Reading an antibody interface on a bacterial dehydrogenase domain, one change at a time

The most distinctive residue of this site is a phenylalanine in a short β-strand of the target. Its neighbors in the strand offer backbone groups that a binder's loop can pair with, while its aromatic ring offers a greasy surface to pack against. A second phenylalanine, in a nearby loop, adds another hydrophobic patch. A binder here has to satisfy both the strand's backbone and these side chains.

The target is the NADP-binding domain of a bacterial 6-phosphogluconate dehydrogenase, a family of enzymes that oxidize 6-phosphogluconate using NADP.

Target sequence: MAEEIAFLGLGSMGAAMATNLLKAGFPLTVYNRTASKAEPLRQQGATVAATPVEAVREATVVFTMVTDDKALEELLAPRAF

The binder is an antibody Fv, a heavy-chain variable domain paired with a light-chain one. Residues are numbered sequentially along each chain, not by an antibody numbering scheme.

Starting design: VH: QVQLVQSGAEVKKPGSSVKVSCKASGGRLSILKISWVRQAPGQGLEWMGWIFSLMGATNYAQKFQGRVIITADESSNTAYMELNSLKSEDTAVYYCAKHRVPVIDFFGGITPSAMDIWGQGTMVTVSS VL: DIVLTQTPLSLPVSLGDQASISCRSSQSLLDSNGNNYLHWYLQKPGQSPKLLIYKASNRASGVPDRFSGSGSGTDFTLKISRVEAEDLGVYFCSQDFGSSPSTFGAGTKLELK

This is the structural model for those sequences.
């Protein structure tokens, strides 16, 4: 079941923001290149996607919380949105 | 699927104001980016502004700055566009439209996206 | 503001014809990620606009594959490979590049000969 908000990138800032969205009552699908960083979000009720494409497939809003330009380009390859 | 249903046609005098509503169903308005676009009779389309309640953001076309107010009411799942100081050239059909998936970057920037679901339109006629 | 110039303004066709509509932008609509912020809409008589193509070449959900978009930067084209009666109406290109206001082309009326 896809969630309305997709959240890509769970570094320290990204994880904090994703947690705040969950606490505000917004169901999330999350993705992080390092899958273990997504587990705390799953424990809080997020759905964890295996790939960025899966995370955004049915999203209404996408957050991209990576700071590395190369990582961002890899996550947002053409046609993702 | 999201649907947008607008309030009915209005006839207004010059100098007055109009407030058009746009009720969303099939999705929460607060996470939708909603634009208002108008079309004068026999003319093309003109973007007026958008609201994105999740980000607490609005953006208005320069032409309408100071005359247009776009708001949203989460409890009624309804967006509003108010146009003040009406003139005859404001006679148009007014549409609300939701954008495709907005992307919010690390800096809070909102990437542009096309308008994929449109309301049915609201005719506003301004005449003396 | 970014000006979009559509040609032709009127395009008479017979059913089954191929149709081609041009949209030229006063500024490049290509961002650093390779996305072109140019979209195509169809407005049938008495109806709201309907999204056909977003980001130059991507078909919106439910849009038949006889519609295709192409182009980059300043020059964009919408093609209909075999015009059907339901395709008649006014086609608008639109841009929402950067922080500039969104704008629309003047429209191309696709109509029967």
């Amino acid at each position: 079941m896809a969630e309305e908000i997709a959240f890509l990138g769970l570094g320290s800032m990204g994880a904090a923001m994703a947690t705040n969205l969950l606490k505000a009552g917004f169901p999330l699908t999350v993705y992080n290149r390092t899958a273990s960083k997504a587990e705390p979000l799953r424990q809080q009720g997020a759905t964890v996607a295996a790939t960025p494409v899966e995370a955004v497939r049915e999203a209404t809003v996408v957050f991209t919380m990576v700071t590395d330009d190369k990582a961002l380009e890899e996550l947002l390859a053409p046609r993702a949105f | 699927q999201v649907q947008l249903v607008q309030s009915g046609a209005e006839v207004k005098k010059p100098g007055s104001s109009v407030k058009v509503s746009c009720k969303a169903s099939g999705g929460r308005l607060s996470i939708l980016k909603i634009s208002w676009v108008r079309q004068a009779p026999g003319q093309g389309l003109e973007w007026m502004g958008w609201i994105f309640s999740l980000m607490g953001a609005t953006n208005y076309a320069q032409k309408f700055q100071g005359r247009v107010i776009i708001t949203a009411d989460e409890s009624s799942n309804t967006a509003y566009m108010e146009l003040n100081s009406l003139k005859s050239e404001d006679t148009a059909v007014y549409y609300c439209a939701k954008h495709r998936v907005p992307v919010i970057d690390f800096f809070g920037g909102i990437t542009p996206s096309a308008m994929d679901i449109w309301g049915q339109g609201t005719m506003v006629t301004v005449s003396s | 503001d970014i000006v979009l110039t559509q040609t032709p303004l009127s395009l008479p066709v017979s059913l089954g014809d191929q149709a081609s509509i041009s949209c030229r932008s006063s500024q490049s609509l290509l961002d650093s990620n390779g996305n072109n912020y140019l979209h195509w809409y169809l407005q049938k008589p008495g109806q709201s606009p309907k999204l056909l193509i977003y980001k130059a070449s991507n078909r919106a959900s439910g849009v038949p594959d006889r519609f295709s978009g192409s182009g980059s930067g300043t020059d964009f084209t919408l093609k209909i490979s075999r015009v059907e009666a339901e395709d008649l109406g006014v086609y608008f290109c639109s841009q929402d590049f950067g922080s500039s206001p969104s704008t629309f082309g003047a429209g191309t009326k696709l109509e029967l000969k």

The strand phenylalanine is F63, flanked by V61, V62 and T64; the loop phenylalanine is F26. In the starting model, heavy-chain CDR-H3 runs along the strand: P102, I104 and F106 form backbone hydrogen bonds with V62 and T64, while V101 packs on A59, T60, V61, V62 and F81. From CDR-H2, L54 and M55 pack on F63, L54 also reaches F26 and V61, and F52 covers V61. From CDR-H1, R28 and I31 lie against F26. The light chain adds Y54, which packs on F81.

Both the structures and the shifts in binding described here are computed; none has been measured. Each trial is compared with the baseline, meaning the best design so far.

Trial 1 makes three heavy-chain changes, K33→R/R100→K/D116→G. In the baseline, K33 in CDR-H1 and D116 in CDR-H3 have no steady contact with the target, and R100 in CDR-H3 only grazes F81. Together the changes are predicted to weaken binding greatly, so the baseline stays as it is. The model gives no reliable placement for the variant, so its new contacts cannot be read. The old contacts are too sparse to explain so large a loss, and the trial cannot say which change matters most.

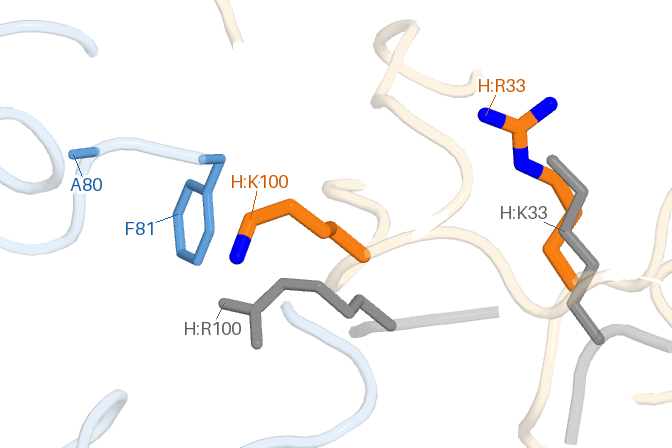
Heavy-chain R100→K and K33→R, with the old side chains in gray, the new ones in orange and target residues A80 and F81 in blue. The close-ups each come from a single predicted structure, whose polar contacts are dashed; the text goes by what most predictions agree on, which may be fewer bonds.

Trial 2 changes L54→F/V101→Y/D105→E, all in the heavy chain. L54 packs on F26, V61 and F63; V101 sits against A59, T60, V61, V62 and F81; D105 lightly touches T64 and M65. The combination is computed to be strongly unfavorable, and the baseline is kept. Again the variant has no trustworthy pose. A likely factor is size: phenylalanine and tyrosine are much bulkier than the leucine and valine they replace, at two positions already packed against the target.

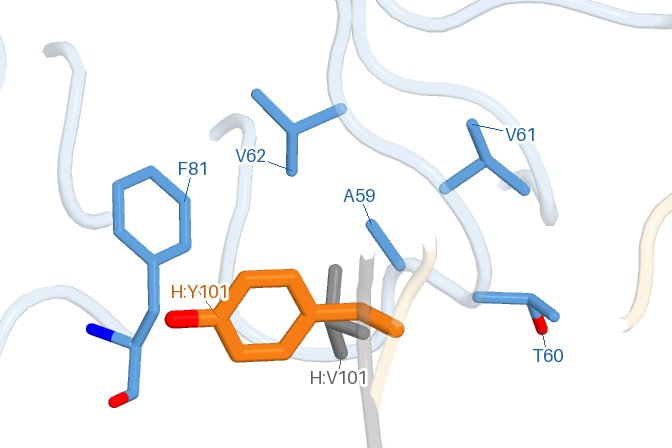
Heavy-chain V101→Y, laid onto the earlier design's pose, with target residues A59, T60, V61, V62 and F81.

Trial 3 takes up heavy-chain L54→I/I104→V/F106→Y. L54 has the contacts just described. I104 packs on V61 and F63 and pairs through its backbone with V62 and T64. F106 packs on M13 and M65 and has its own backbone hydrogen bond with T64. This set is predicted to strengthen binding, a plain gain, and it becomes the new baseline. I54 keeps F26 and F63 but gives up V61; V104 keeps its backbone pairing and F63, also without V61; Y106 keeps its bond with T64 and now packs on M65 and T67 rather than M13. Elsewhere, I31 gains I5. Tyrosine's hydroxyl may suit the polar T67 better than a plain phenyl ring does, though the three changes cannot be separated.

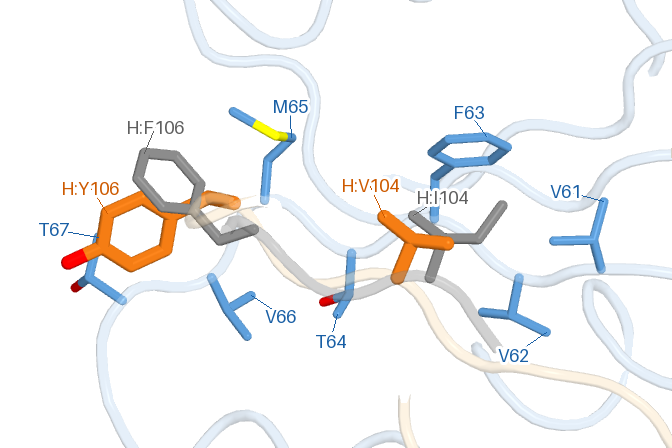
Heavy-chain I104→V and F106→Y beside target residues V61, V62, F63, T64, M65, V66 and T67.

Trial 4 combines heavy-chain L32→P/V103→I with light-chain F97→L. L32, in CDR-H1, makes only slight contact with T60. V103, in CDR-H3, packs on V62. Light-chain F97, in CDR-L3, has no steady target contact. The result is computed to be favorable, again by a plain margin, and all three changes are carried forward. P32 touches T60 as lightly as before, L97 still has no steady contact, and I103 now packs on F81 instead of V62. Around them, the R28 backbone gains a hydrogen bond to E4, and I31 trades E3 and T60 for E4 and V61. Isoleucine is larger than valine, which may help it cover F81; the share owed to each change remains unknown.

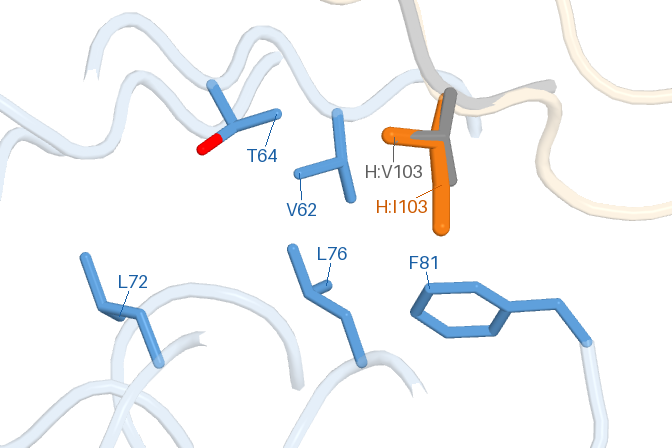
Heavy-chain V103→I near target residues V62, T64, L72, L76 and F81.

Trial 5 returns heavy-chain position 32 to its earlier residue and adds two further changes: P32→L/R100→K/V104→Y. P32 grazes T60. The R100 side chain now hydrogen-bonds to the backbone of A80. V104 pairs with V62 and T64 through its backbone and packs on F63. Binding is predicted to weaken greatly, and the baseline does not move. No dependable pose comes out for the variant. Tyrosine is far larger than valine, so crowding beside F63 is a reasonable suspicion, but the other two changes may contribute.

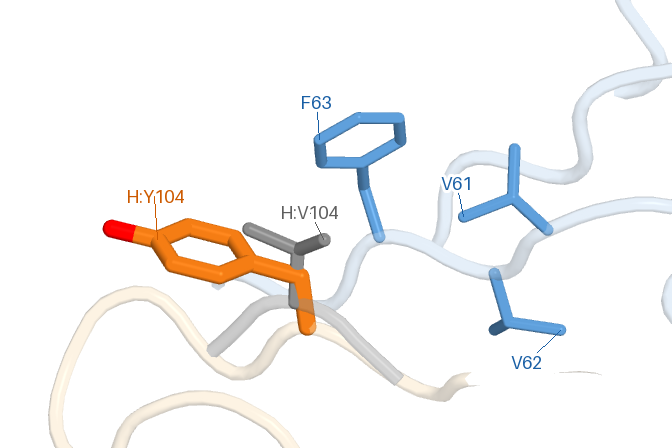
Heavy-chain V104→Y beside target residues V61, V62 and F63.

Trial 6 changes heavy-chain G27→D/V104→D and light-chain Y54→F. G27 lightly touches E4, and V104 has the strand contacts already described. Light-chain Y54 packs on A80 and F81, and its side chain hydrogen-bonds to the backbone of A80. The three together are computed to be strongly unfavorable, leaving the baseline in place. The variant's placement is too uncertain to list contacts. One plausible cause is that aspartate puts a negative charge where valine had packed on the ring of F63; the loss of tyrosine's hydroxyl from the light chain could add to the damage.

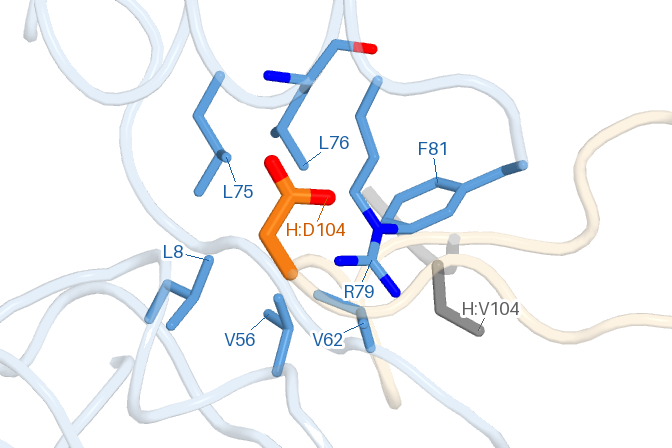
Heavy-chain V104→D, laid onto the earlier design's pose, with target residues including V62, L75, L76, R79 and F81.

Trial 7 turns to heavy-chain S30→T/I31→D/Y106→L. S30 barely reaches F26. I31 packs on E4, I5, F26 and V61. Y106 packs on M13, M65 and T67 and keeps its backbone bond with T64. A large weakening is predicted, and the baseline survives. As the variant has no reliable pose, the new contacts stay unknown. Aspartate is a poor match for I31's surroundings, which are mostly hydrophobic and include the negatively charged E4, so it is a likely contributor, alongside the loss of the aromatic ring at 106.

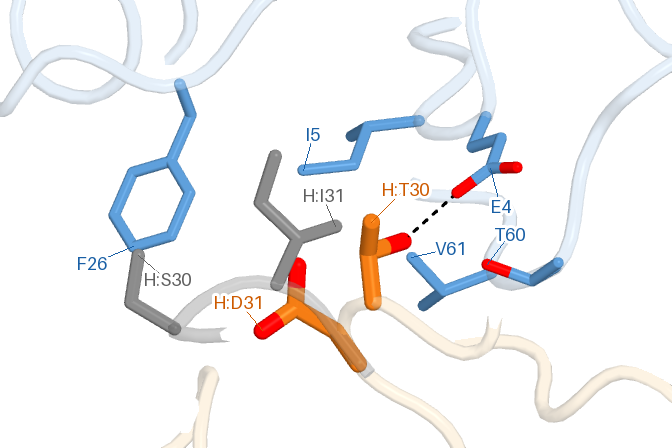
Heavy-chain I31→D and S30→T with target residues E4, I5, F26, T60 and V61.

Trial 8 pairs heavy-chain V104→P/Y106→R with light-chain N58→D. V104 and Y106 both bond to the strand through their backbones and pack on it with their side chains, V104 on F63 and Y106 on M13, M65 and T67. Light-chain N58, in CDR-L2, packs on A80. This combination is computed to be unfavorable by a large margin, so nothing is carried forward. The model does not settle on a pose for it. Proline generally fits poorly into strand pairing, which may be part of the problem at 104, but no single change can be blamed.

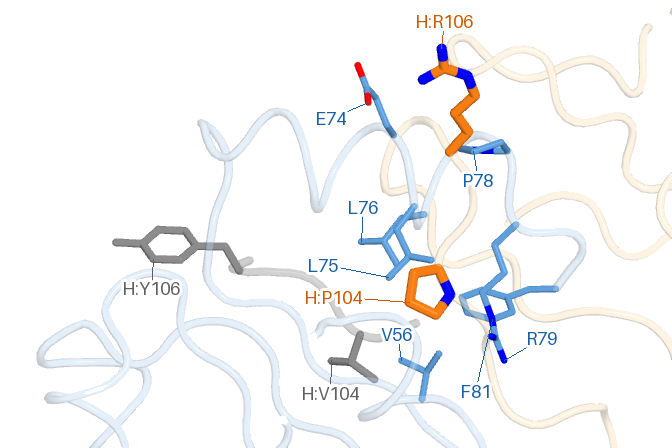
Heavy-chain V104→P and Y106→R, laid onto the earlier design's pose, with target residues including L75, L76, P78, R79 and F81.

Trial 9 makes gentler swaps in the heavy chain: I54→L/V101→I/Y106→F. I54 packs on I5, L21, F26 and F63; V101 on A59, T60, V61 and V62; Y106 on M13, M65 and T67, with its T64 backbone bond. Mild as they look, the changes are predicted to weaken binding greatly, and the baseline holds. Here the pose is readable. L54 loses L21 but regains V61, I101 keeps every contact of V101, and F106 keeps the T64 bond, M13 and M65 but loses T67. Removing tyrosine's hydroxyl may cost something near polar T67, yet these small shifts do not fully account for the size of the drop.

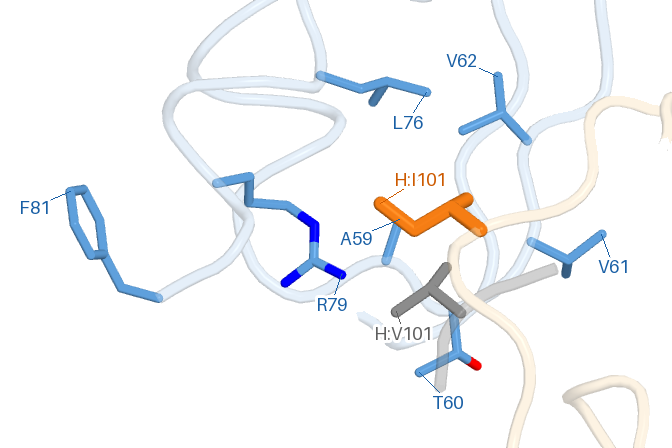
Heavy-chain V101→I among target residues A59, T60, V61, V62, L76, R79 and F81.

Trial 10 tests a single change, heavy-chain K33→L. K33 has no steady contact with the target. Alone, this change is predicted to strengthen binding by a large margin, and it joins the baseline. L33 does not touch the target either. The differences appear elsewhere: V104 gains a further backbone hydrogen bond to T64, and light-chain N33 now packs on L76, while the R28 backbone loses its bond to E4 and I31 loses V61. The effect must therefore be indirect. Perhaps an uncharged, hydrophobic side chain sits better within the antibody itself, but the contacts do not prove it.

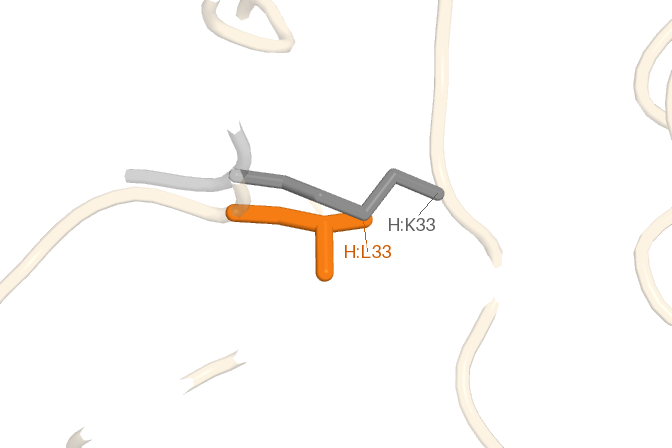
Heavy-chain K33→L, with no target residue close enough to be drawn.

Trial 11 alters three heavy-chain contact residues, R28→V/I31→V/Y106→W. The R28 side chain hydrogen-bonds to the backbone of G25 and packs on F26. I31 packs on I5 and F26, and Y106 has its usual contacts with M13, M65, T67 and T64. The set is computed to be strongly unfavorable, and the baseline remains. W106 reproduces all of Y106's listed contacts, but V28 and V31 have no steady ones. I54 loses L21 and F63, and V104 loses its added backbone bond to T64; the R100 side chain gains a bond to the backbone of A80. Valine is short and nonpolar, so it cannot replace arginine's hydrogen bond at G25, a probable part of the loss.

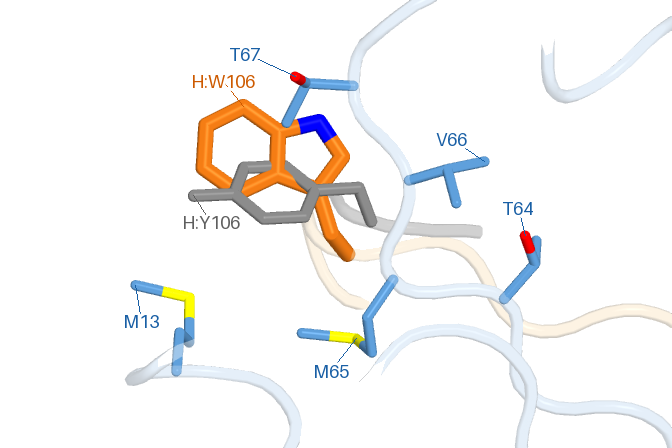
Heavy-chain Y106→W beside target residues M13, T64, M65, V66 and T67.

Trial 12 moves to the light chain with S99→N in CDR-L3. S99 makes no steady contact with the target. Predicted binding is essentially unchanged, and the baseline is retained. N99 makes no steady contact either, which fits the flat result: one small polar residue replaces another away from the interface.

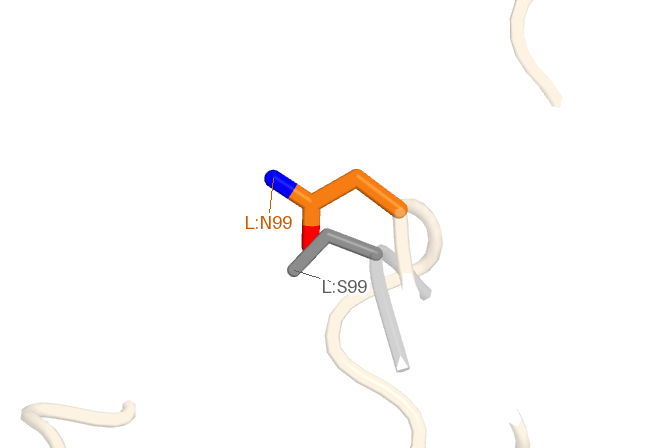
Light-chain S99→N, with no target residue close enough to be drawn.

Trial 13 tries heavy-chain I31→V by itself. I31 packs on I5 and F26. The swap is predicted to leave binding about the same, so I31 is kept. V31 packs on the same two residues, and a slightly smaller hydrophobic side chain seems to be tolerated. This also suggests that I31→V, on its own, is not what sinks the combination in trial 11.

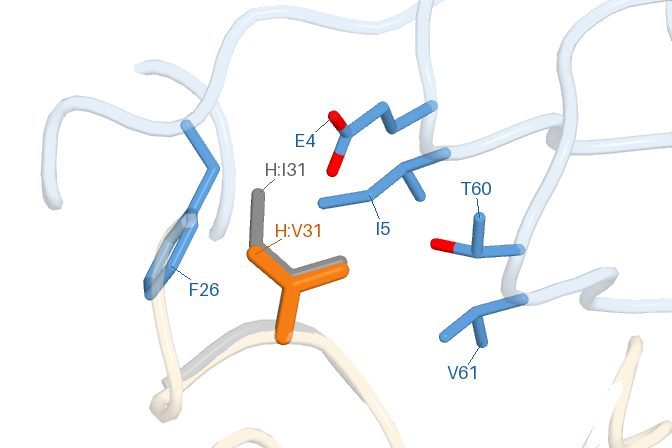
Heavy-chain I31→V near target residues E4, I5, F26, T60 and V61.

Trial 14 isolates heavy-chain V101→P. V101 now packs on A59 and T60. Binding is predicted to weaken, plainly but not drastically, and the baseline keeps its valine. P101 holds both contacts and adds F81, while I31 and P32 each gain T60. More contacts accompany a worse prediction, so the contacts do not explain it. Proline's rigid backbone may impose a less suitable loop shape.

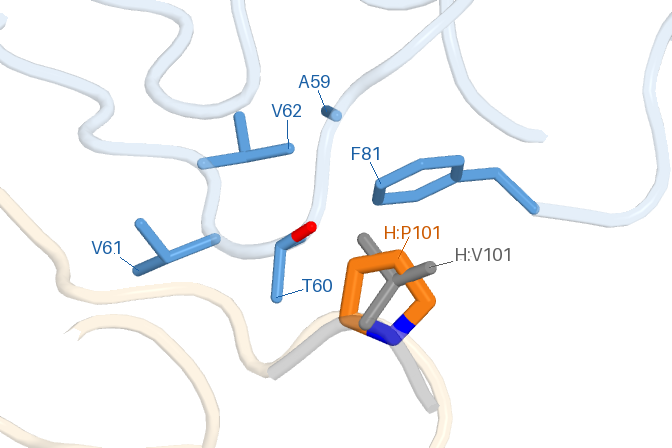
Heavy-chain V101→P with target residues A59, T60, V61, V62 and F81.

Trial 15 goes back to position 31 with heavy-chain I31→F, again alone. The isoleucine packs on I5 and F26. This change is computed to be unfavorable by a large margin, and the baseline stands. F31 has no steady target contact; in addition, I54 loses I5 and V101 loses A59. The phenyl ring is hydrophobic but bulkier than isoleucine, and it probably does not fit the space that isoleucine and valine share.

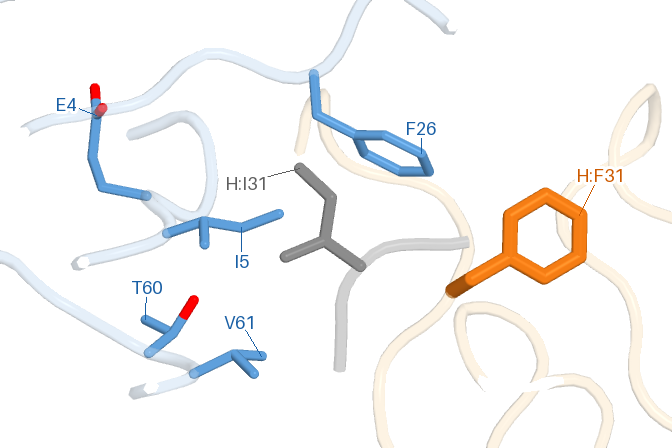
Heavy-chain I31→F beside target residues E4, I5, F26, T60 and V61.

Trial 16 replaces three positively charged heavy-chain residues, R28→F/K98→L/R100→I. R28 bonds through its side chain to the backbone of G25 and packs on F26. K98 touches T60 lightly, and R100 brushes A59, T60 and F81. A large weakening is predicted, and the baseline is unchanged. The variant lacks a credible pose. Phenylalanine could still pack on F26 in principle, but it cannot make arginine's side-chain hydrogen bond, which may be one cause among three.

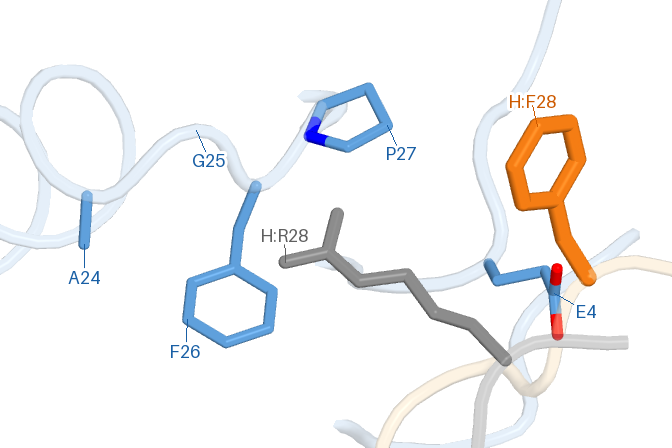
Heavy-chain R28→F, laid onto the earlier design's pose, with target residues E4, A24, G25, F26 and P27.

Trial 17 changes heavy-chain P32→G/D105→T/Y106→R. P32 lightly touches V61, D105 lightly touches T64 and M65, and Y106 packs on M13, M65 and T67 beside its T64 backbone bond. The combination is computed to be strongly unfavorable, so the baseline is not replaced. G32 has no steady contact, T105 keeps only a light touch on T64, and R106 retains the T64 bond, M65 and T67 but not M13. I31 gains T60, I54 loses I5, and V104 loses its added backbone bond to T64. Arginine's charge is less suited than an aromatic ring to hydrophobic M13, a possible contributor.

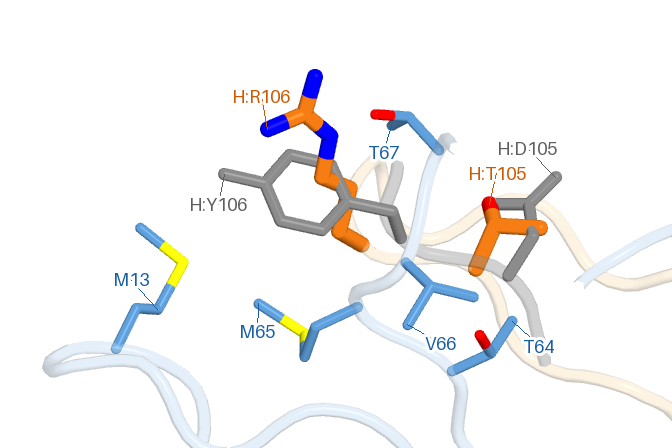
Heavy-chain Y106→R and D105→T near target residues M13, T64, M65, V66 and T67.

Trial 18 trims three heavy-chain side chains, M55→L/R100→G/I103→V. M55 packs on F63, R100 brushes A59, T60 and F81, and I103 packs on L76 and F81. Binding is predicted to weaken greatly, and the baseline stays. L55 still packs on F63, and G100 only grazes T60 and F81. V103 makes just light contact with V62, T64 and L76. V104 loses its added backbone bond to T64, and light-chain N33 loses L76. Valine's smaller size may leave L76 and F81 less well covered, though the loss of R100's side chain could matter too.

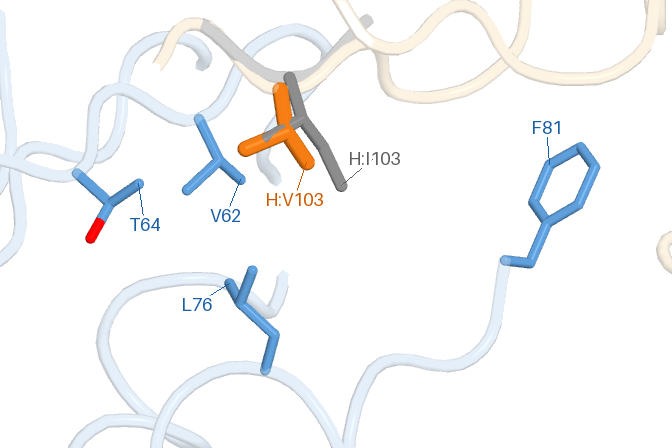
Heavy-chain I103→V with target residues V62, T64, L76 and F81.

The best design overall is the one reached in trial 10. It differs from the start by heavy-chain L32→P/K33→L/L54→I/V103→I/I104→V/F106→Y and light-chain F97→L, and its predicted binding is far stronger than the starting design's.

Final design: VH: QVQLVQSGAEVKKPGSSVKVSCKASGGRLSIPLISWVRQAPGQGLEWMGWIFSIMGATNYAQKFQGRVIITADESSNTAYMELNSLKSEDTAVYYCAKHRVPIVDYFGGITPSAMDIWGQGTMVTVSS VL: DIVLTQTPLSLPVSLGDQASISCRSSQSLLDSNGNNYLHWYLQKPGQSPKLLIYKASNRASGVPDRFSGSGSGTDFTLKISRVEAEDLGVYFCSQDLGSSPSTFGAGTKLELK

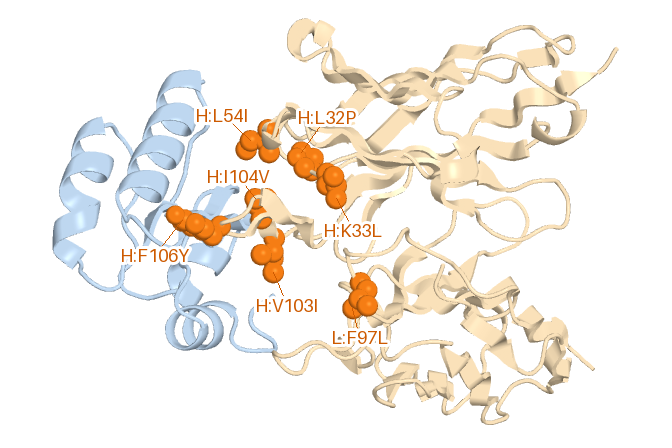
The whole final complex, with the target in pale blue, the binder in pale orange and the side chains that differ from the start as orange spheres.

What does this target want from a binder? The predictions favor a CDR-H3 that pairs with the strand from V62 to T64 through its backbone, using heavy-chain P102, V104 and Y106. At 104 they favor a compact hydrophobic residue against F63: valine arrives in a successful combination, while tyrosine, aspartate and proline each appear in failed ones. At 106, tyrosine is the best choice seen, packing on M13, M65 and T67. Phenylalanine, leucine, arginine and tryptophan all do worse there, but always alongside other changes.

Around F26 and I5, heavy-chain position 31 wants a mid-sized hydrophobic residue. Isoleucine and valine are predicted to be equivalent and phenylalanine much worse, all tested singly; aspartate fails in company. R28 is worth keeping for its packing on F26 and its bond at G25, since both combinations that remove it fail. At 54, isoleucine is favored over leucine and phenylalanine, though only on bundled evidence. Isoleucine at 103 covers L76 and F81, and valine looks less suitable there, with the same caution.

At 101, valine is the safest choice: proline alone is predicted to be worse, and tyrosine and isoleucine appear only in failed groups. R100 also deserves caution, because every combination that replaces it loses. On the light chain, Y54 and N58 contact the region around A80, and their replacements have been seen only in losing sets.

Finally, contact is not everything. Heavy-chain L33 never touches the target, yet it brings the largest gain traced to a single change. The predictions favor uncharged leucine there, compact hydrophobic residues along the strand, and avoiding bulk or negative charge where the fit is already close.